# Reading a minibinder's interface with dodecin

The target was dodecin from the Parcubacteria group, a member of a family of small proteins known for binding flavins.

Target sequence: MAIIKIKEILGTSPNSFDEALQNAVSHACTEKQNVTGADILRQTVAIEEGKITEYKVDVKVAYLWEK

Starting sequence of the 90-residue minibinder: SDLLASEDELSPPVVLSDEQKRRLRRVLREMGATLEMEGNRYTITARLISQEAMRQVAEAFRRVLIAARRGRAAFERAMEALREVARRAQ

This is the structural model for those sequences.
């Protein structure tokens, strides 16, 4: 019997949203087997002293869990 | 180094007036985003907009912060640009 499990991961990058998303997905794939999807919940930028210093993507990652 | 470098050290953490902060929050709220401020750190969070739209909003917001240091006229021009970008992001 297979179960879909959900884990929320906050990916970050100093460079772009694409890199932030890739970092979250790549991390999930190294920790979980059978990652089957990702859903972006929200996007965040941080700005300090007039500069964008961080991009964040909050991602729900789905993976297939089997015994 | 004291005189020329002092501008950065003489810039207090509070860059925006309460009125300017309220206007920024209003513009961002109208596009469905939230603005959080903690000292000199500003965080804009949004759902349901493209990455490109979010990048454009962030850049326009950054320009408002820079313009605020230059004076009221610069601030008003940057605010108008931010409103335009935020409107397109919807």
């Amino acid at each position: 019997m297979a179960i879909i499990k959900i884990k929320e991961i906050l990916g970050t990058s100093p460079n772009s949203f694409d890199e932030a998303l890739q970092n979250a997905v790549s991390h999930a794939c190294t920790e979980k087997q059978n990652v089957t999807g990702a859903d972006i919940l929200r996007q965040t930028v941080a700005i300090e002293e007039g500069k964008i210093t961080e991009y964040k993507v909050d991602v729900k990652v789905a993976y297939l869990w089997e015994k | 180094s004291d005189l020329l470098a002092s501008e950065d050290e003489l810039s207090p953490p509070v860059v925006l007036s309460d009125e300017q902060k309220r206007r920024l929050r209003r513009v961002l709220r109208e596009m469905g985003a939230t603005l959080e401020m903690e000292g000199n750190r500003y965080t804009i969070t949004a759902r349901l907009i493209s990455q490109e739209a979010m990048r454009q909003v962030a850049e326009a917001f950054r320009r408002v912060l820079i313009a605020a240091r230059r004076g009221r006229a610069a601030f008003e021009r940057a605010m108008e640009a931010l409103r335009e970008v935020a409107r397109r992001a919807q």

The site ran along the target's strand from L41 to E48, around the turn at E49 and G50, and into the next strand, with F17 on a helix nearby. The binder's second strand paired with target Q43, V45 and I47 through backbone hydrogen bonds, while its second helix lay across target F17, V45, I47 and I52.

Every structure and every effect on binding described here was computed, not measured. Each variant was built from and compared with the best design so far, called the reference. Residues belong to the binder unless marked as the target's.

## The N-terminal loop and the pairing strand

The first replacement, L3->P, changed a loop residue with no lasting hold on the target. The variant scored about level with the reference and was not kept. Proline made no steady contact either, although S11 now rested against target E49.

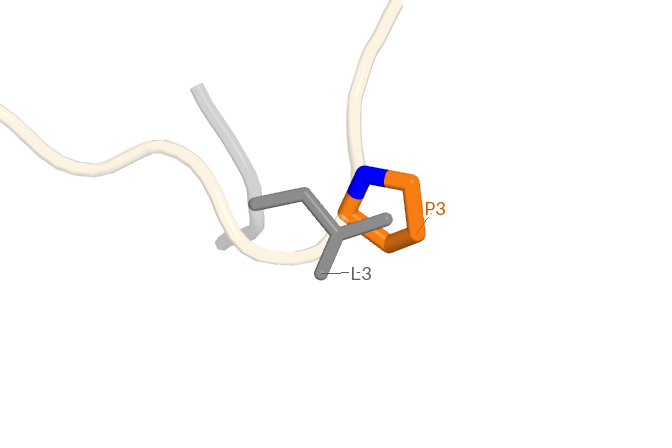
L3->P, with the old side chain gray and the new one orange; target residues, blue in other close-ups, are too distant to appear. Each close-up shows one of several predicted models, with close polar atoms joined by dashes; the text follows the consensus of the predictions, so the two can differ.

R41->T + S50->H altered a strand arginine that formed salt bridges with target E48 and E54, and a loop serine that grazed target Q43. The pair underperformed in silico. T41 packed against target E48 and hydrogen-bonded to it, but the salt bridges were gone, and H50 remained marginal. Losing a positive charge beside acidic residues may have hurt, though neither replacement was tested alone.

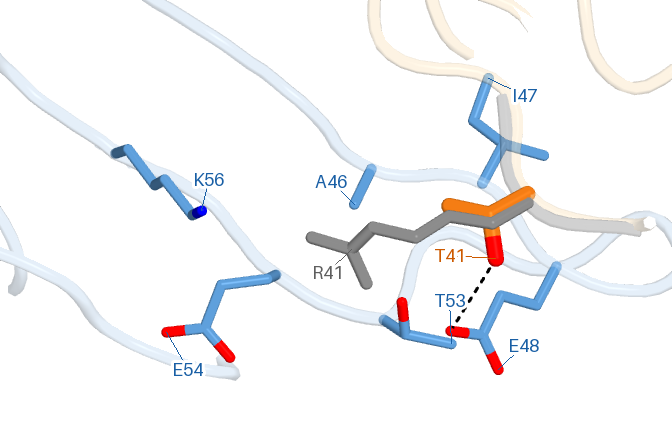
R41->T, with target residues including E48, E54 and K56.

I44->Y replaced a strand residue that paired with the backbone of target V45 and packed against that residue. This variant scored far below the reference. It could not be placed reliably on the target, perhaps because a bulky, polar-tipped ring fitted poorly where a compact aliphatic group had been.

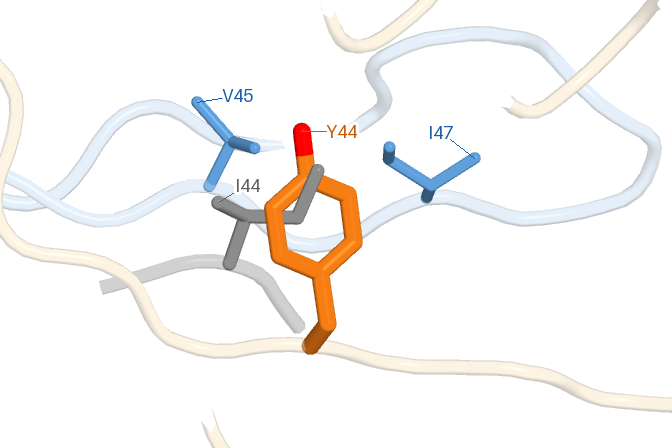
I44->Y beside target V45 and I47.

R41->K + R47->F changed the arginine bridging to target E48 and E54, along with a loop arginine lying against target R42. The result was essentially a tie, and the reference stayed. K41 packed against target E48 without salt bridges, and F47 still met target R42. Those bridges therefore seemed dispensable with lysine's charge present, unless the two replacements offset each other.

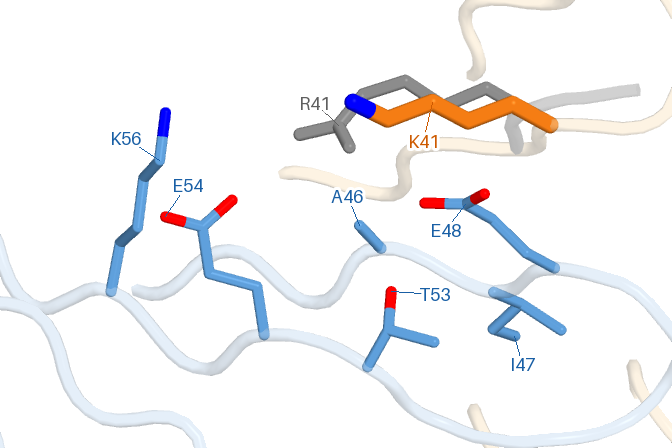
R41->K, with target residues including E48, E54 and K56.

Y42->G removed the side chain from a strand residue whose backbone bonded to that of target I47. It underperformed heavily in silico, leaving no trustworthy model of the complex. Glycine can make the same backbone bonds, so the likelier problem was a more flexible strand deprived of the ring's packing.

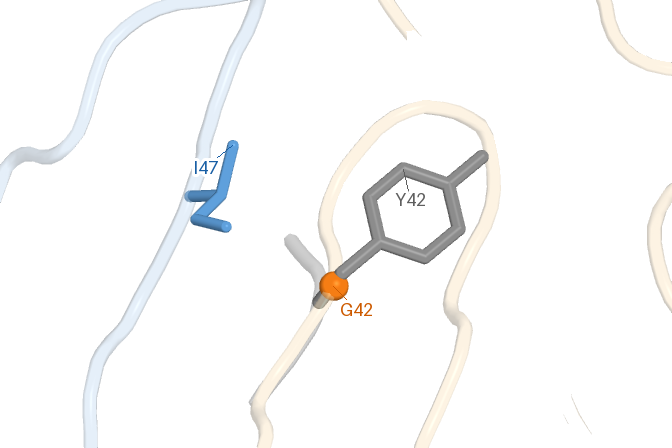
Y42->G beside target I47.

## Where helix and strand meet the target

On the second helix, F61->Q exchanged a ring resting on target I47 for a polar amide. The variant fell far below the reference, and its position on the target was uncertain. Glutamine was probably a poor cover for the hydrophobic isoleucine.

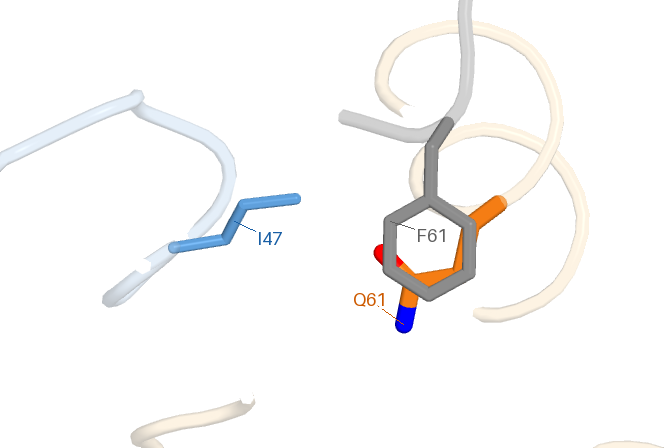
F61->Q beside target I47.

A46->V enlarged the strand residue paired with the backbone of target Q43. It scored far below the reference, with no dependable docked arrangement. Valine normally suits strands, which suggests that this spot lacked room for its extra methyl groups.

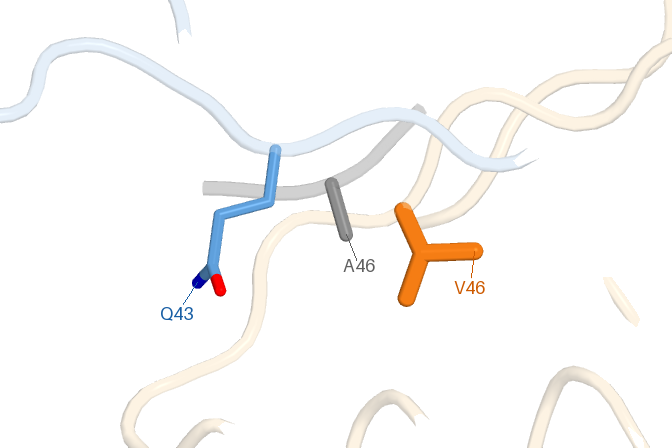
A46->V near target Q43, with the variant laid onto the earlier design's pose.

## The connecting loop and the adjoining helix

L48->E put a charge on a loop residue that had no persistent target contact. The variant outperformed the starting design in silico and became the reference. E48 had no steady partner either, so the contacts did not explain the gain.

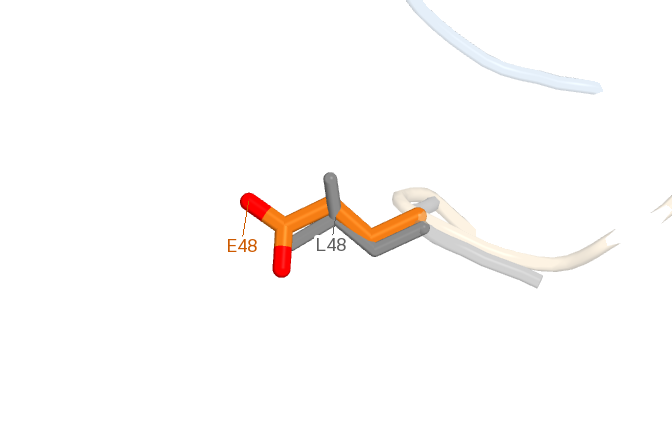
L48->E, with no target residue near enough to draw.

Next door, R47->E reversed the charge of the residue lying against target R42. It scored above the reference and was carried forward. E47 preserved the packing and added a salt bridge to target R42. Turning repulsion into attraction plausibly helped, something the uncharged phenylalanine tried earlier could not do.

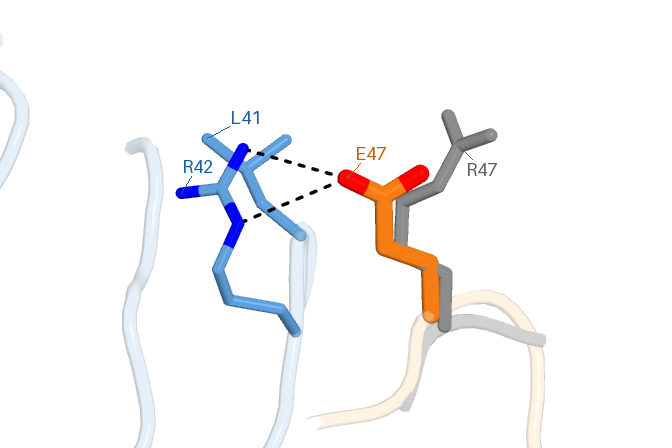
R47->E beside target L41 and R42.

A53->E + R55->E changed two helix residues: A53 had no stable contact, and R55 only brushed target F17. Together they outperformed the reference in silico, and both were kept. E55 hydrogen-bonded to target Y55, while E53 found no partner.

Other contacts shifted too. L10 reached target E49, I44 moved its packing from target V45 to I47, and the backbone of E48 bonded to target Q43. Meanwhile, E47 lost its salt bridge and M54 left target Q43. A carboxylate is a good acceptor for a tyrosine hydroxyl, but the gain could not be assigned to either replacement alone.

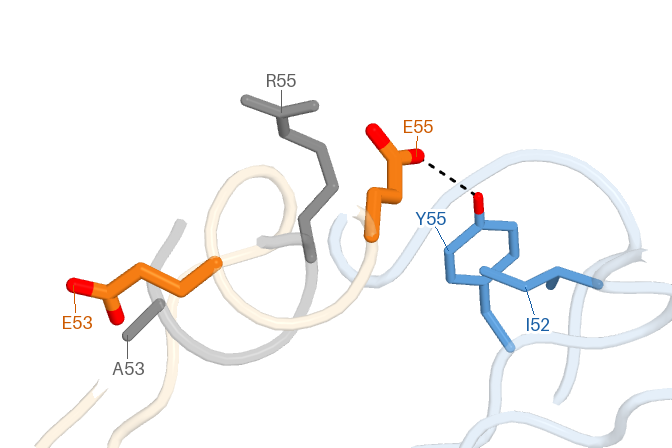
A53->E + R55->E, with target I52 and Y55.

E48->D shortened the loop residue whose backbone now bonded to target Q43, preserving its charge. The variant scored below the reference. D48 lost that bond and only skimmed target L41, while L10 and I49 lost packing contacts, although the E47 salt bridge returned. Negative charge alone was apparently insufficient here.

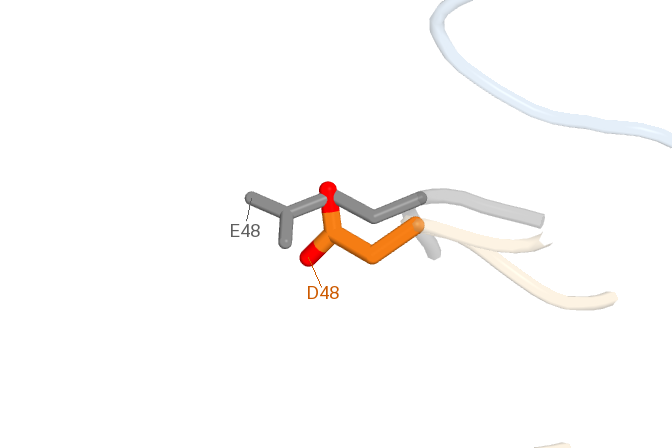
E48->D, with the old binder laid onto the new pose and no target residue within drawing range.

E48->Q kept the length of the residue bonded to target Q43 but removed its charge. It also underperformed in silico, with the same contact changes as aspartate. Glutamate's length and charge both seemed to matter, perhaps indirectly through the loop's position, since the lost bond came from the backbone.

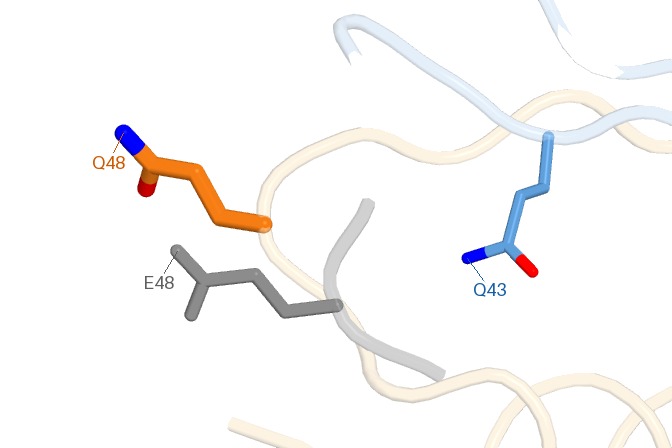
E48->Q near target Q43.

## Along the face of the second helix

E55->K reversed the charge of the residue hydrogen-bonded to target Y55. This variant came in below the reference. K55 made no lasting contact, and L10, T43 and I44 lost packing. Lysine, like the original arginine, cannot accept a side-chain hydrogen bond, which may explain the preference for glutamate.

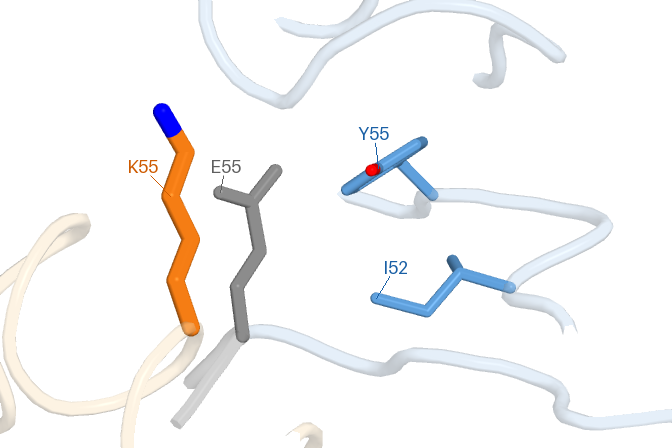
E55->K beside target I52 and Y55.

R62->Q replaced an arginine resting on target G50, at the turn. It underperformed in silico. Q62 packed against target I47 and G50 and bonded to the latter's backbone, yet contacts disappeared elsewhere, including the bond from E48 to target Q43. Those distant losses may have outweighed the local additions.

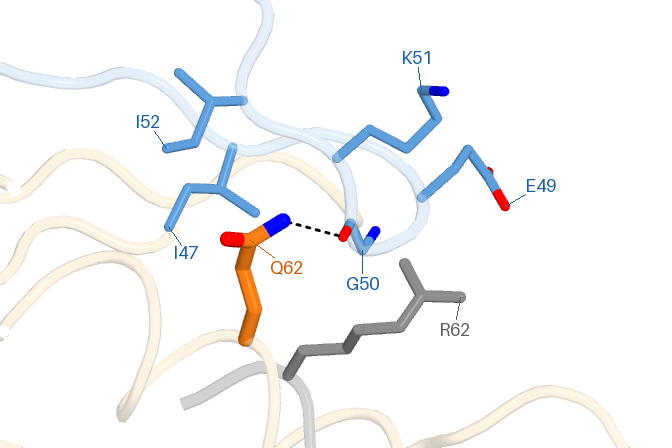
R62->Q with target I47, E49, G50, K51 and I52.

Q51->L altered a residue that nestled against target S16, F17 and Y55 and hydrogen-bonded to the backbone of target F17. The variant scored below the reference. Leucine packed against target F17, I40 and Q43 instead, without the hydrogen bond. The amide had probably anchored this end of the helix in a way that a hydrocarbon could not.

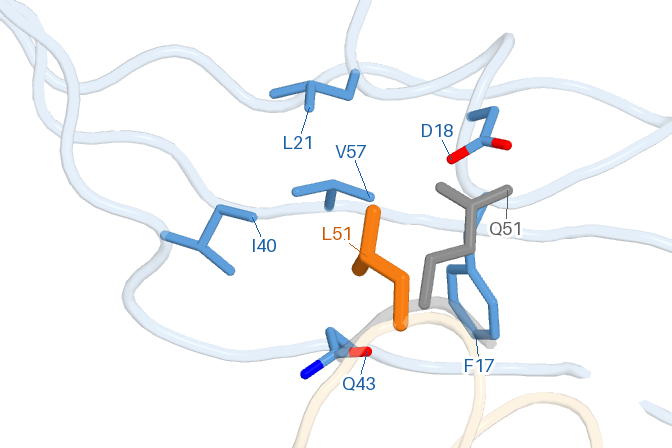
Q51->L, with the old binder laid onto the new pose and target residues including F17, I40 and Q43.

M54->G stripped away a side chain that packed against target F17 and V45. It underperformed by a wide margin in silico. G54 made only glancing contact with target V45, I47 and I52. The replacement likely left a hollow in the hydrophobic interface, and glycine may also have loosened the helix.

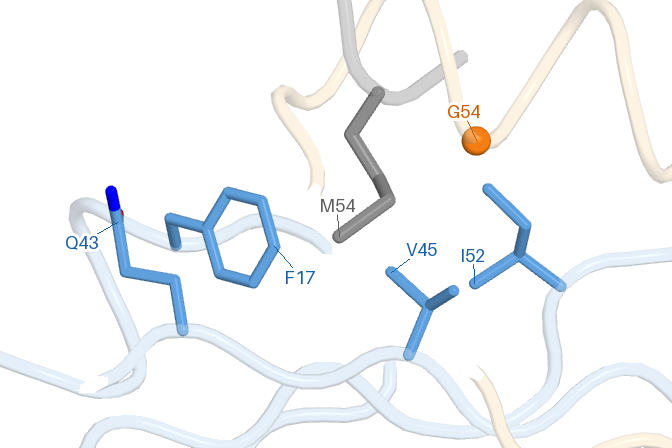
M54->G with target F17, Q43, V45 and I52.

E48->L + E55->W changed the glutamates bonded to target Q43 and Y55, respectively. The combination scored below the reference. Both bonds vanished: L48 merely grazed target L41, and W55 scarcely reached target F17 and Y55. The result agreed with earlier preferences for glutamate at both positions, though it did not separate their contributions.

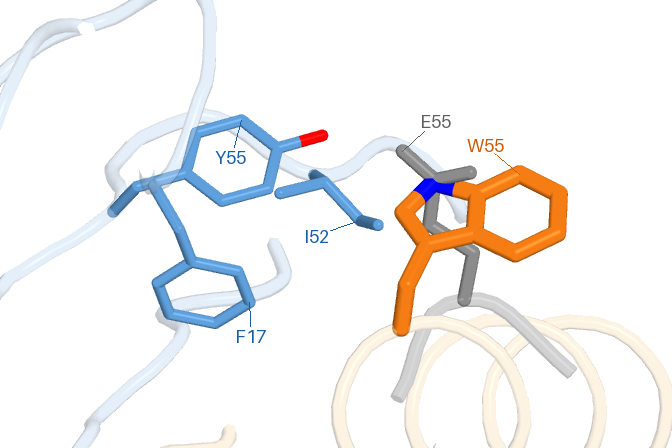
E55->W with target F17, I52 and Y55.

## The whole interface

The best design carried R47->E + L48->E + A53->E + R55->E. It scored far above the starting design, and its interface was predicted with confidence.

Final sequence: SDLLASEDELSPPVVLSDEQKRRLRRVLREMGATLEMEGNRYTITAEEISQEEMEQVAEAFRRVLIAARRGRAAFERAMEALREVARRAQ

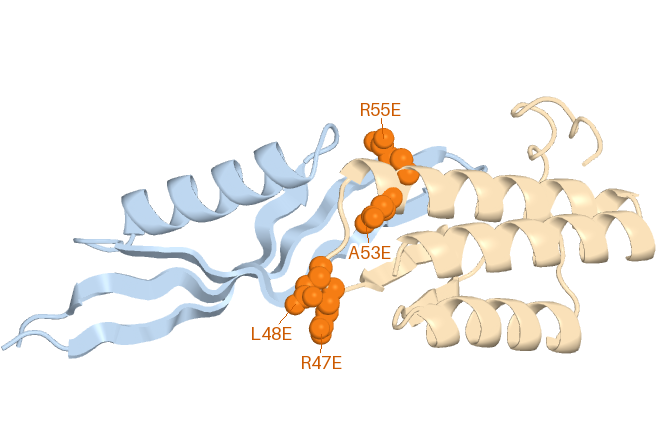
The final complex, with the target pale blue, the binder pale orange and side chains that differ from the start as orange spheres.

The predictions favored a binder strand paired with target Q43, V45 and I47 through A46, I44 and Y42, backed by large hydrophobic helix residues: M54 over target F17 and V45, and F61 over target I47. The largest predicted losses came from enlarging position 44 or 46, placing glycine at 42 or 54, or making 61 polar, so these were the changes most worth avoiding.

Around that core, the predictions favored particular polar side chains: glutamine at 51 for the backbone of target F17, glutamate at 55 for target Y55, and glutamate at 47 beside target R42, although that salt bridge did not persist in the final model. Position 48 did better with glutamate than with leucine, aspartate or glutamine, and 62 did better with arginine than with glutamine. Support for a positive charge at 41, near target E48, was tentative, and E53 was never tested alone. Leucine at 51 and lysine at 55, which each gave up a modelled hydrogen bond, were disfavored.